# Reading a Binder's Contacts on a WYL Domain-Containing Protein

The target is a WYL domain-containing protein from Gammaproteobacteria, and the binder is a 63-residue miniprotein. No laboratory measurement stands behind what follows: structures and binding outcomes alike are computed predictions.

Target sequence: MLGDQTMLPDAVQILSAAIANKRCVQIYYKSQARPRVIEPHVLFRSKSGRYVVESFQIRGYCSNKRQPPFWRPFQLKKIVNMRVMPELFNLREKEGFSTIRKMVTGEVLSAAEEGLEDYFYFNPEVCGPPKPAGWGESTYRLQS

Starting binder sequence: MNYTAEVLKDKDGDYEIYAYYEDMQIDIYTFSDGLVMVNNTGKTEEQKEIAKEIVKEVLEKLQ

Co-folded model of the target and the binder:
């Protein structure tokens, strides 16, 4: 009976908001010690149920020693920590986002859009979970 | 076709493949459930067709 309140993982909620507001996100991925700074553009669920965020990575770790920037999909289940940053991004149309967007299959949960920026950010007093025990897990992990 | 590729496989069977052909980078991400995502820096239609051929060849070699 109580499963409804655990259907969305915190990462989905955090990334959906970052996409809508076009905010950069710092992530730690897999067992990698250095973080990455990404511009999350499309959050989707594949037909097999896998959650993926297609992002333009602008800084940080690269496993093949390729230097950012580049497009990279990240599986949410392999993100071990993330922090929404105050840094904003613009839609990467010149870097090929329209082609990237067309390749996304499955259920799109959030996608960055041209022209509108939502300058309303999370208000901790309003956007937190209904209970105090949950408010720090998704809303108050923002860092400077 | 004359390209180089770096192949990385993780414990879940997912691949990150970074191919280089002339001034073009081709990133191939495969997932064990069959999802394949490709990001390519090629801008001309010729470059895009070359990238498709490289992706096909790389994926056949993973067989």
């Amino acid at each position: 009976m109580l499963g409804d309140q655990t259907m969305l993982p915190d990462a989905v909620q955090i990334l959906s908001a970052a996409i809508a507001n076009k905010r950069c996100v710092q992530i730690y991925y897999k067992s990698q010690a250095r973080p990455r700074v990404i511009e999350p553009h499309v959050l989707f669920r594949s037909k097999s149920g896998r959650y993926v965020v297609e992002s333009f990575q602008i800084r940080g770790y690269c496993s093949n020693k390729r230097q950012p920037p580049f497009w990279r999909p990240f599986q949410l289940k392999k993100i071990v920590n993330m922090r929404v940053m105050p840094e904003l991004f613009n839609l990467r149309e010149k870097e090929g986002f329209s082609t990237i967007r067309k390749m996304v299959t499955g259920e799109v949960l959030s996608a960055a859009e041209e022209g509108l920026e939502d300058y309303f950010y999370f208000n901790p007093e309003v956007c937190g979970p209904p209970k105090p025990a949950g408010w720090g897990e998704s809303t108050y992990r923002l860092q400077s | 076709m004359n390209y180089t590729a770096e192949v990385l496989k993780d414990k879940d069977g997912d691949y990150e493949i970074y191919a280089y052909y002339e001034d073009m980078q081709i990133d191939i991400y495969t997932f064990s459930d069959g999802l394949v995502m490709v990001n390519n820096t090629g801008k001309t239609e010729e470059q895009k067709e070359i990238a498709k051929e490289i992706v096909k060849e790389v994926l056949e070699k993973l067989q």

The starting design folds into four strands and a helix. Much of the target surface it faces is positively charged, and the binder meets it with acids: Asp10, Asp12, Asp14 and Glu16 reach the target's Lys30, Lys78, Arg50 and Arg72, while Asp27 pairs with the target's Arg66. Farther along, the binder's Tyr29, Phe31 and Met37 lie against a greasier stretch around the target's Phe44 and Pro73.

Each trial below changes one or two binder residues in the running best. Try to guess each answer before reading it.

## The first strand and the loop after it

Q: Trial 1 makes the change Glu6Asp on strand 1. The old glutamate only grazes the target's Ser63 and Asn64. What does a shorter acid do here?

A: The new design is predicted to bind better, and Asp6 is carried forward. Asp6 forms a salt bridge with the target's Arg141. The whole pose also shifts, and the backbones of the binder's Met1 and Tyr3 gain hydrogen bonds to the target's Ser144. The charge is the same as before, so the shorter side chain probably helps by suiting this new placement.

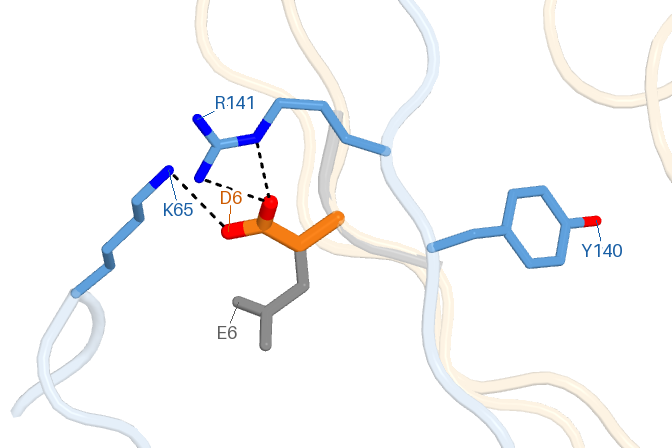
Close-up of Glu6Asp, with the old side chain gray, the new one orange and the target's Lys65, Tyr140 and Arg141 blue; the old binder is laid onto the new pose. The close-ups each come from a single predicted structure, whose polar contacts are dashed; the discussion ignores those that don't recur across predictions.

Q: Trial 2 combines Asn2Ile, in the opening loop, with Lys9Ser on strand 1. Asn2 lightly touches the target's Ser144, and Lys9 pairs backbone to backbone with the target's Ser138. Do these changes matter?

A: The pair is predicted to diminish binding, so the running best stays as it was. Yet Ile2 still grazes Ser144, and Ser9 keeps its backbone pairing. The differences lie elsewhere: the pose shifts, the binder's Lys11 loses its backbone pairing with the target's Trp135, and Asp14 loses its salt bridge with the target's Arg50. The contacts don't show which change is responsible.

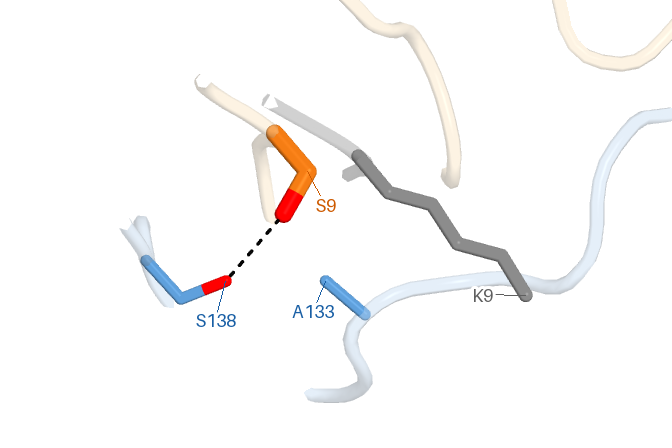
Close-up of Lys9Ser with the target's Ala133 and Ser138.

Q: Trial 3 brings Lys11Arg, in the loop after strand 1, and Val58Ala, on the helix. Lys11 pairs with the target's Trp135 through its backbone and packs against it; Val58 lightly touches the target's Leu142. Can one positive residue stand in for another?

A: This version is predicted to bind much worse, and neither change is kept. Neither new residue holds a steady contact, the pose shifts, and the bonds from Met1 and Tyr3 to the target's Ser144 disappear. Since Lys11Arg preserves the charge, arginine's greater bulk may be the difficulty, though Val58Ala could share the blame.

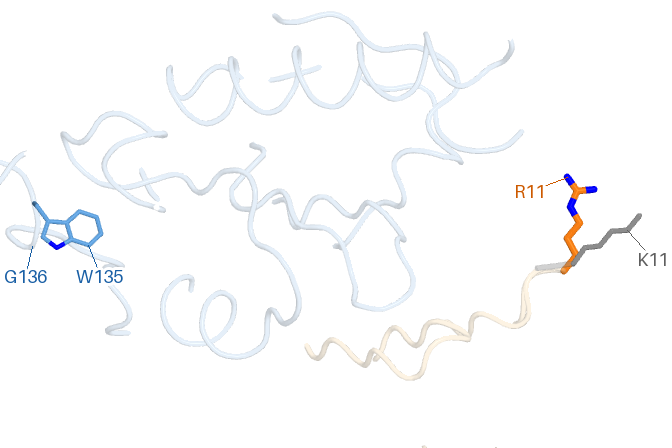
Close-up of Lys11Arg with the target's Trp135 and Gly136.

## The fourth strand, the helix and the acidic patch

Q: Trial 4 pairs Asn39Tyr on strand 4 with Lys61Arg on the helix. Asn39 packs on the target's Trp71 and hydrogen-bonds to its backbone. Lys61 packs on the target's Leu142 and hydrogen-bonds to the backbone of Gln143. What could a large aromatic add?

A: The pair is predicted to boost binding, and both changes join the running best. Tyr39 hydrogen-bonds to the target's Glu54 and packs across Glu54, Trp71, Arg72, Pro73, Ile100 and Met103. Arg61 keeps the contacts lysine had. Tyrosine's broad ring and polar hydroxyl plausibly suit this mixed pocket, but the trial doesn't separate the two changes.

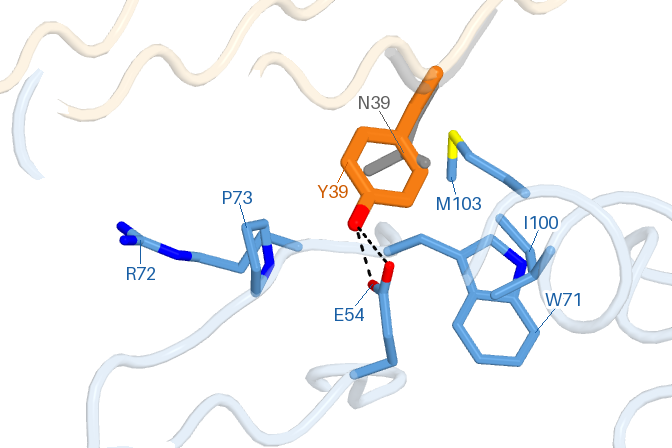
Close-up of Asn39Tyr with the target's Glu54, Trp71, Arg72, Pro73, Ile100 and Met103.

Q: Trial 5 makes Asp10His on strand 1 and Tyr18Leu on strand 2. Asp10 forms salt bridges with the target's Lys30 and Lys78, and Tyr18 packs on the target's Arg66. Will the substitutes hold on?

A: The design is predicted to bind worse, and the running best is unchanged. Leu18 still packs on Arg66, but His10 only brushes Lys30, Ser63, Gly136 and Glu137 on the target. The binder's Asp12 and Asp14 pick up salt bridges with Lys30, while Glu16 loses its own. A likely reason is that histidine lacks aspartate's negative charge, although Tyr18Leu may contribute.

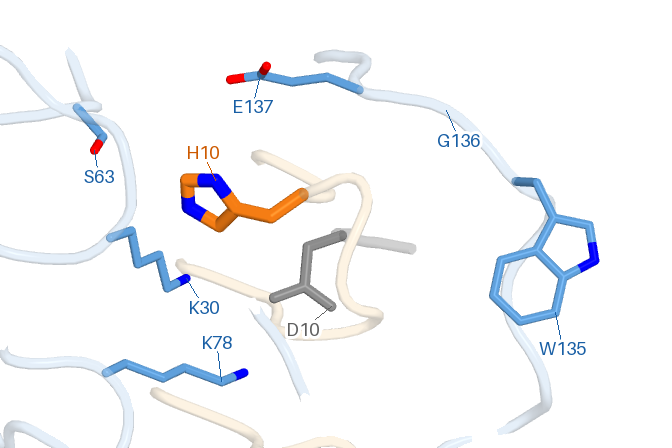
Close-up of Asp10His with the target's Lys30, Ser63, Lys78, Trp135, Gly136 and Glu137.

Q: Trial 6 tries Tyr15Phe and Glu16Val, neighbours on strand 2. Tyr15 merely grazes the target's Tyr140. Glu16 forms salt bridges with the target's Lys30 and Arg72 but also sits near Glu137, another acid. What happens when its charge goes?

A: Predicted binding is about the same, and neither change is carried forward. Phe15 touches Tyr140 as lightly as before, and Val16 just reaches Arg72. Perhaps losing two attractions is offset by relief from the nearby like charge, though this is only an inference.

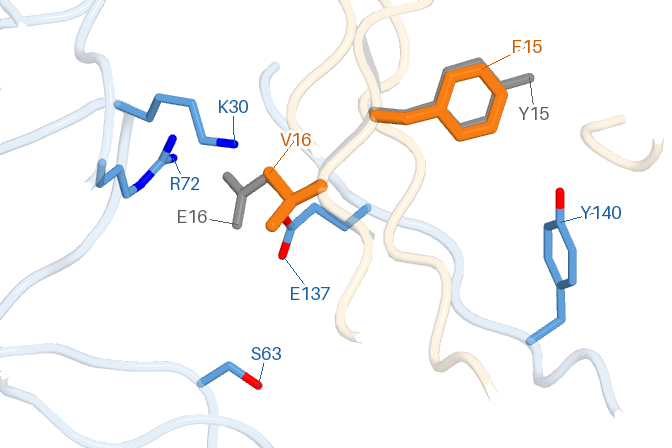
Close-up of Tyr15Phe and Glu16Val with the target's Lys30, Ser63, Arg72, Glu137 and Tyr140.

## The middle of the sheet

Q: Trial 7 joins Phe31Tyr on strand 3 to Leu35Ile on strand 4. Phe31 packs on the target's Arg50, Val52, Pro73 and Gln75; Leu35 packs on the target's Phe44. Is a more polar ring welcome?

A: This design is predicted to bind better, and both changes are carried forward. Tyr31 now packs on Arg50 and Gln75 only, while Ile35 moves to the target's Ser46. The binder's Leu8 gains packing on Glu137, but Met37 loses contact with Phe44 and Glu54. Tyrosine's polarity may suit Arg50 and Gln75, yet the contacts don't fully explain the gain or divide it between the changes.

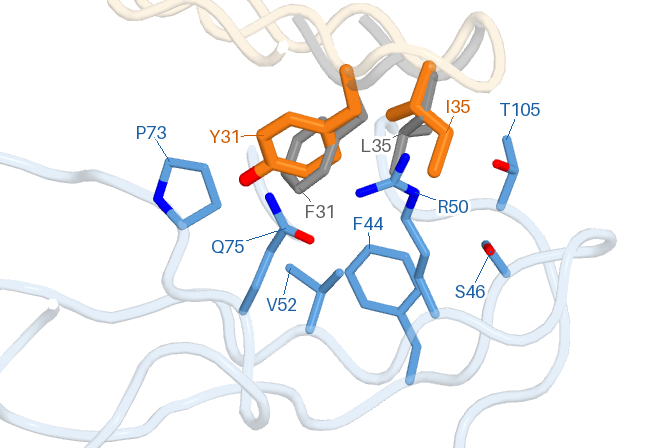
Close-up of Phe31Tyr and Leu35Ile with the target's Phe44, Ser46, Arg50, Val52, Pro73, Gln75 and Thr105.

Q: Trial 8 changes Asp10Asn on strand 1 and Tyr39Arg on strand 4. Asp10 bridges the target's Lys30 and Lys78. Tyr39 fills the pocket around the target's Trp71 and hydrogen-bonds to Glu54. Could arginine use that pocket too?

A: The pair is predicted to bind much worse, and the running best stands. The model settles on no reliable placement, so there are no new contacts to interpret. One change removes a negative charge near lysines, and the other replaces an aromatic ring; either could hurt, and this trial cannot tell them apart.

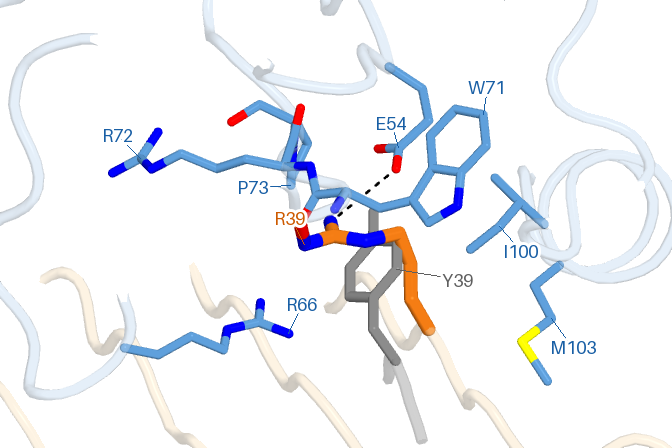
Close-up of Tyr39Arg with the target's Glu54, Arg66, Trp71, Arg72, Pro73, Ile100 and Met103.

## The charged surface under strands 1 and 2

Q: Trial 9 makes a single change, Tyr20Glu, on strand 2. Tyr20 packs on the target's Arg66 and hydrogen-bonds to it. Can an acid replace the ring?

A: No clear difference in binding is predicted, and Tyr20 stays. Glu20 makes a salt bridge with Arg66 in place of the packing and hydrogen bond. Opposite charges may roughly compensate for the lost aromatic contact. Nearby, Lys11 moves its backbone pairing from the target's Trp135 to Gly136.

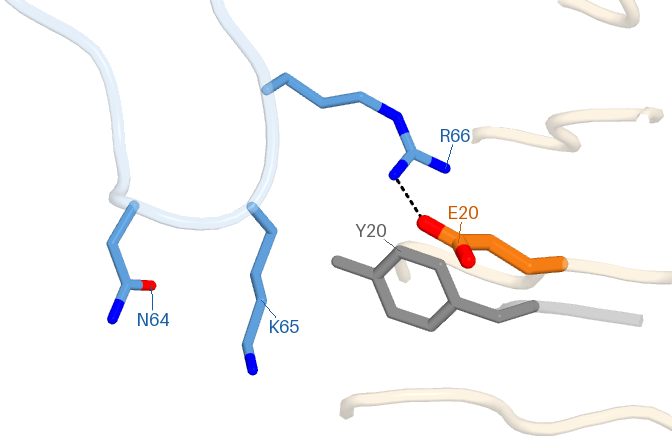
Close-up of Tyr20Glu with the target's Asn64, Lys65 and Arg66.

Q: Trial 10 combines Asp10Ser on strand 1 with Ile35Phe on strand 4. Asp10 holds its salt bridges with the target's Lys30 and Lys78, and Ile35 packs on the target's Ser46. What do a small polar residue and a large ring offer instead?

A: They are predicted to diminish binding greatly, and neither is kept. Ser10 barely meets the two lysines, while Phe35 packs on the target's Phe44. Lys11 again shifts its backbone pairing to the target's Gly136, and Leu8 loses Glu137. Serine has no charge to answer the lysines, which probably costs something, but the part played by Phe35 is unresolved.

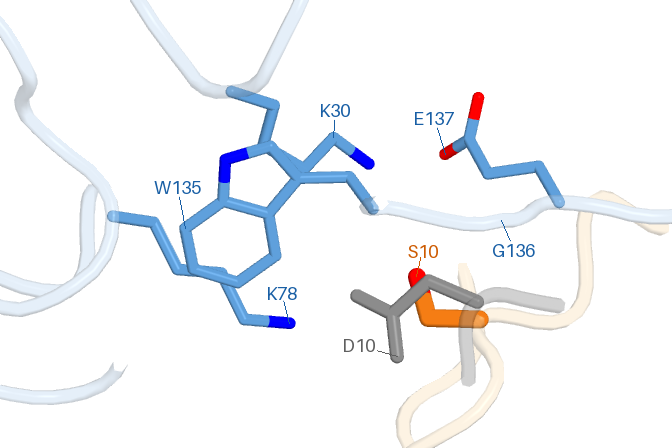
Close-up of Asp10Ser with the target's Lys30, Lys78, Trp135, Gly136 and Glu137.

Q: Trial 11 makes Asp14Tyr on strand 2 and Tyr31His on strand 3. Asp14 forms salt bridges with the target's Arg50 and Lys78 and a hydrogen bond to Gln75. Tyr31 packs on Arg50 and Gln75. Does adding a ring at 14 repay the lost acid?

A: Apparently not: the design is predicted to bind far worse, and the running best remains. Tyr14 packs on Gln75, His31 only skims Arg50 and Pro130, and the pose shifts. Losing a negative charge between two positive residues is a plausible cause, with His31 a possible contributor.

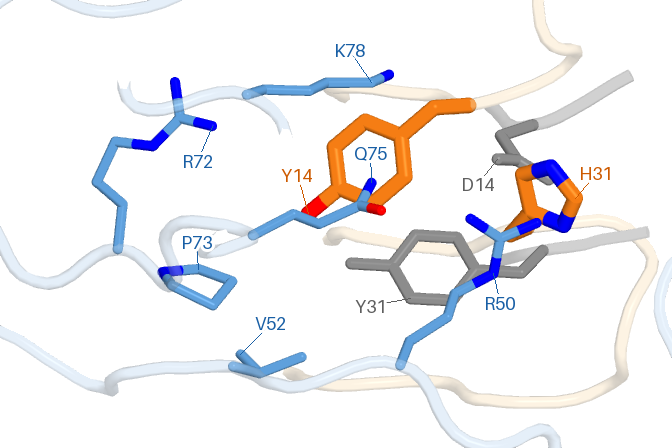
Close-up of Asp14Tyr and Tyr31His with the target's Arg50, Val52, Arg72, Pro73, Gln75 and Lys78.

Q: Trial 12 makes Asp10Asn alone. The side chains are similar in size, but asparagine is neutral, and Asp10 bridges the target's Lys30 and Lys78. Is shape enough?

A: The change is predicted to bind worse and is not kept. Asn10 hydrogen-bonds to Lys30, but both salt bridges are gone, and Lys11 loses its contacts with the target's Trp135. With size nearly constant, the missing charge is the likeliest reason.

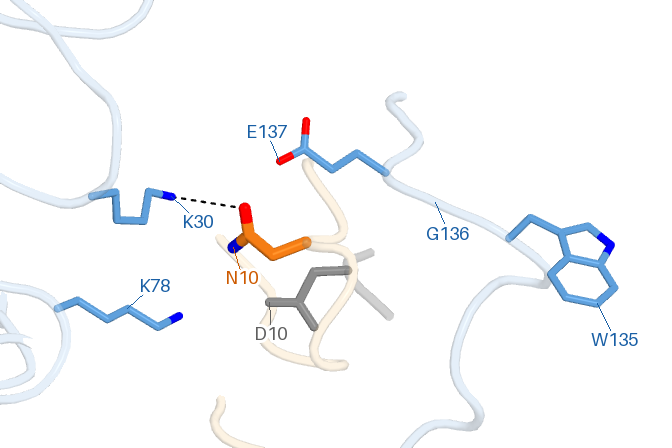
Close-up of Asp10Asn with the target's Lys30, Lys78, Trp135, Gly136 and Glu137.

## The sheet's centre and the binder's opening residues

Q: Trial 13 puts phenylalanine back at 31 with Tyr31Phe and adds Ile35Val. Tyr31 packs on the target's Arg50 and Gln75, and Ile35 on its Ser46. Does wider greasy contact win out?

A: The pair is predicted to bind worse, so Tyr31 and Ile35 stay. Phe31 does regain packing on the target's Val52 and Pro73, but Val35 only grazes Ser46, and Leu8 and Lys11 lose contacts. Valine's smaller size may leave less to pack with; the effect of Phe31 isn't isolated.

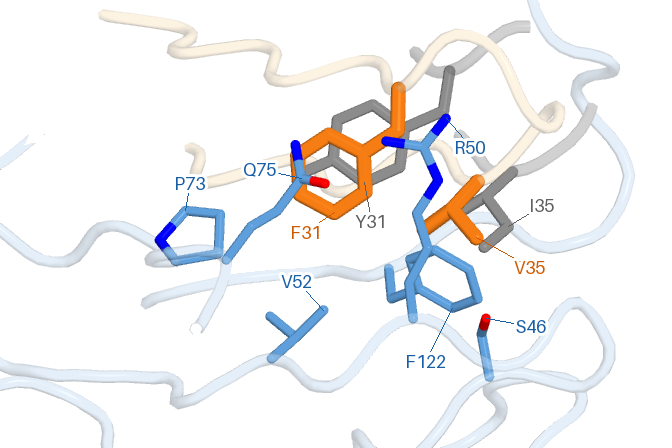
Close-up of Tyr31Phe and Ile35Val with the target's Ser46, Arg50, Val52, Pro73, Gln75 and Phe122.

Q: Trial 14 replaces two acids, through Asp6Ser on strand 1 and Asp14Thr on strand 2. Asp6 bridges the target's Arg141; Asp14 bridges Arg50 and Lys78. Can small polar side chains serve?

A: Binding is predicted to be much worse, and both acids stay. Ser6 packs on the target's Lys65, Thr14 barely touches Gln75 and Lys78, and the shifted pose loses the Met1 and Tyr3 bonds to Ser144. Removing two negative charges from a positive surface is the likely cause, though the shares are unknown.

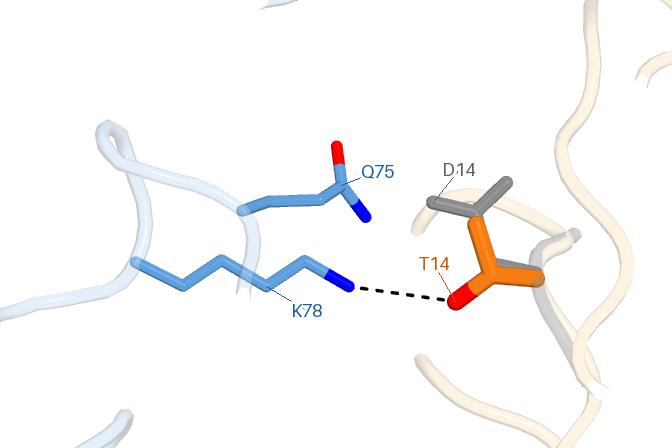
Close-up of Asp14Thr with the target's Gln75 and Lys78, the old binder laid onto the new pose.

Q: Trial 15 makes Tyr3Gly in the opening loop. Tyr3 packs on the target's Ser144 and also hydrogen-bonds to it through its own backbone. If the backbone does the bonding, is the side chain dispensable?

A: The change is predicted to diminish binding, and Tyr3 is retained. Gly3 keeps no steady contact. The pose shifts, and the neighbours suffer too: Ala5 loses its backbone pairing with the target's Leu142, and Asp6 its salt bridge with Arg141. Glycine has no side chain to pack and is more flexible, which may loosen this end.

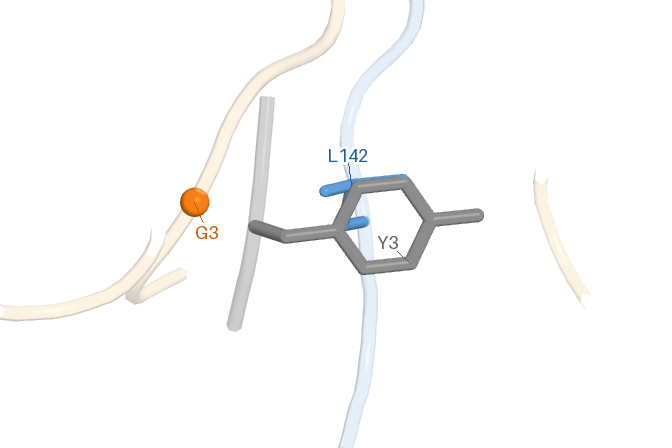
Close-up of Tyr3Gly with the target's Leu142, the old binder laid onto the new pose.

## The loop after strand 1 and the strand 4 pocket

Q: Trial 16 pairs Lys11Arg with Asp14Asn. Lys11 packs on the target's Trp135, pairs with its backbone, and hydrogen-bonds to the backbone of Gly134. Asp14 bridges Arg50 and Lys78. What survives?

A: Little does, and the design is predicted to bind far worse; the running best holds. Arg11 still packs on Trp135 but loses both hydrogen-bonding contacts, and Asn14 only grazes its old partners. Asparagine's lack of charge is a likely factor, but Arg11 may matter as well.

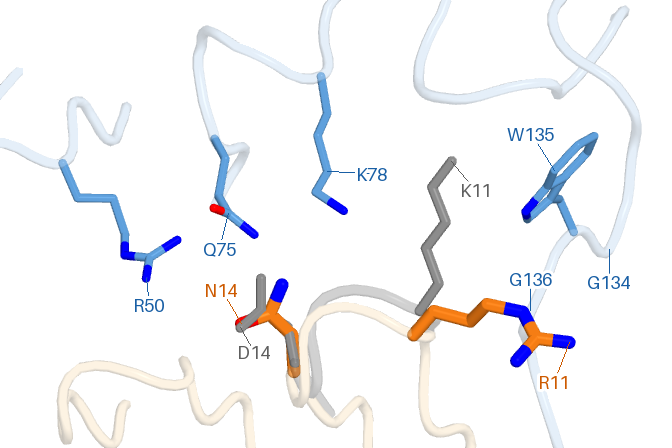
Close-up of Lys11Arg and Asp14Asn with the target's Arg50, Gln75, Lys78, Gly134, Trp135 and Gly136.

Q: Trial 17 makes Tyr39Gln alone. Tyr39 hydrogen-bonds to the target's Glu54 and packs against Trp71, Arg72, Pro73, Ile100 and Met103. Can a polar, flexible chain do the same work?

A: It is predicted to bind much worse, and Tyr39 stays. Gln39 packs on Trp71 and hydrogen-bonds to its backbone, but the rest of the pocket is left without it. The lost aromatic surface is the probable reason.

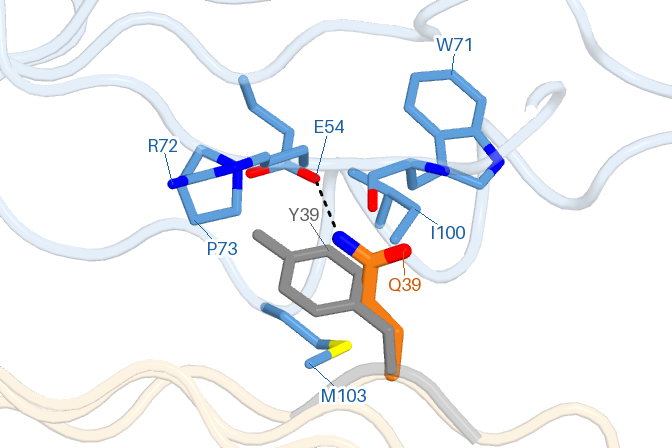
Close-up of Tyr39Gln with the target's Glu54, Trp71, Arg72, Pro73, Ile100 and Met103.

## The whole interface

The overall best is the running best set in trial 7. It carries Glu6Asp, Phe31Tyr, Leu35Ile, Asn39Tyr and Lys61Arg, and is predicted to bind far better than the starting design.

Final binder sequence: MNYTADVLKDKDGDYEIYAYYEDMQIDIYTYSDGIVMVYNTGKTEEQKEIAKEIVKEVLERLQ

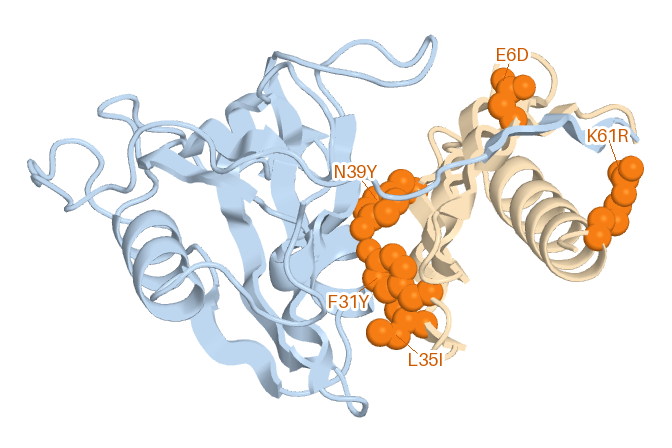
The whole final complex, with the target pale blue, the binder pale orange and the side chains that differ from the start shown as orange spheres.

What does this target want from a binder? The predictions favor negative charge facing its lysines and arginines. Asp10 has the clearest case: histidine, serine and asparagine all do worse there, asparagine even on its own. Asp14 looks just as important, though each of its replacements arrives with another change. At position 6, aspartate is favored over glutamate, and serine fares badly in a paired trial. Not every contact with a positive residue is critical: Tyr20Glu, and Glu16Val alongside Tyr15Phe, make little predicted difference.

The pocket around the target's Trp71 and Pro73 favors a large aromatic with a polar tip, supplied by Tyr39; glutamine alone does far worse, and arginine fails in a pair. Tyr31 and Ile35 are favored together, with their separate shares unknown. Tyr3 helps hold the binder's opening end, where glycine is best avoided. Lys11 is best left alone, since both trials with arginine there go badly, though never in isolation. The value of Arg61 remains untested by itself. Above all, the predictions advise against giving up the acids at 10 and 14 or the ring at 39.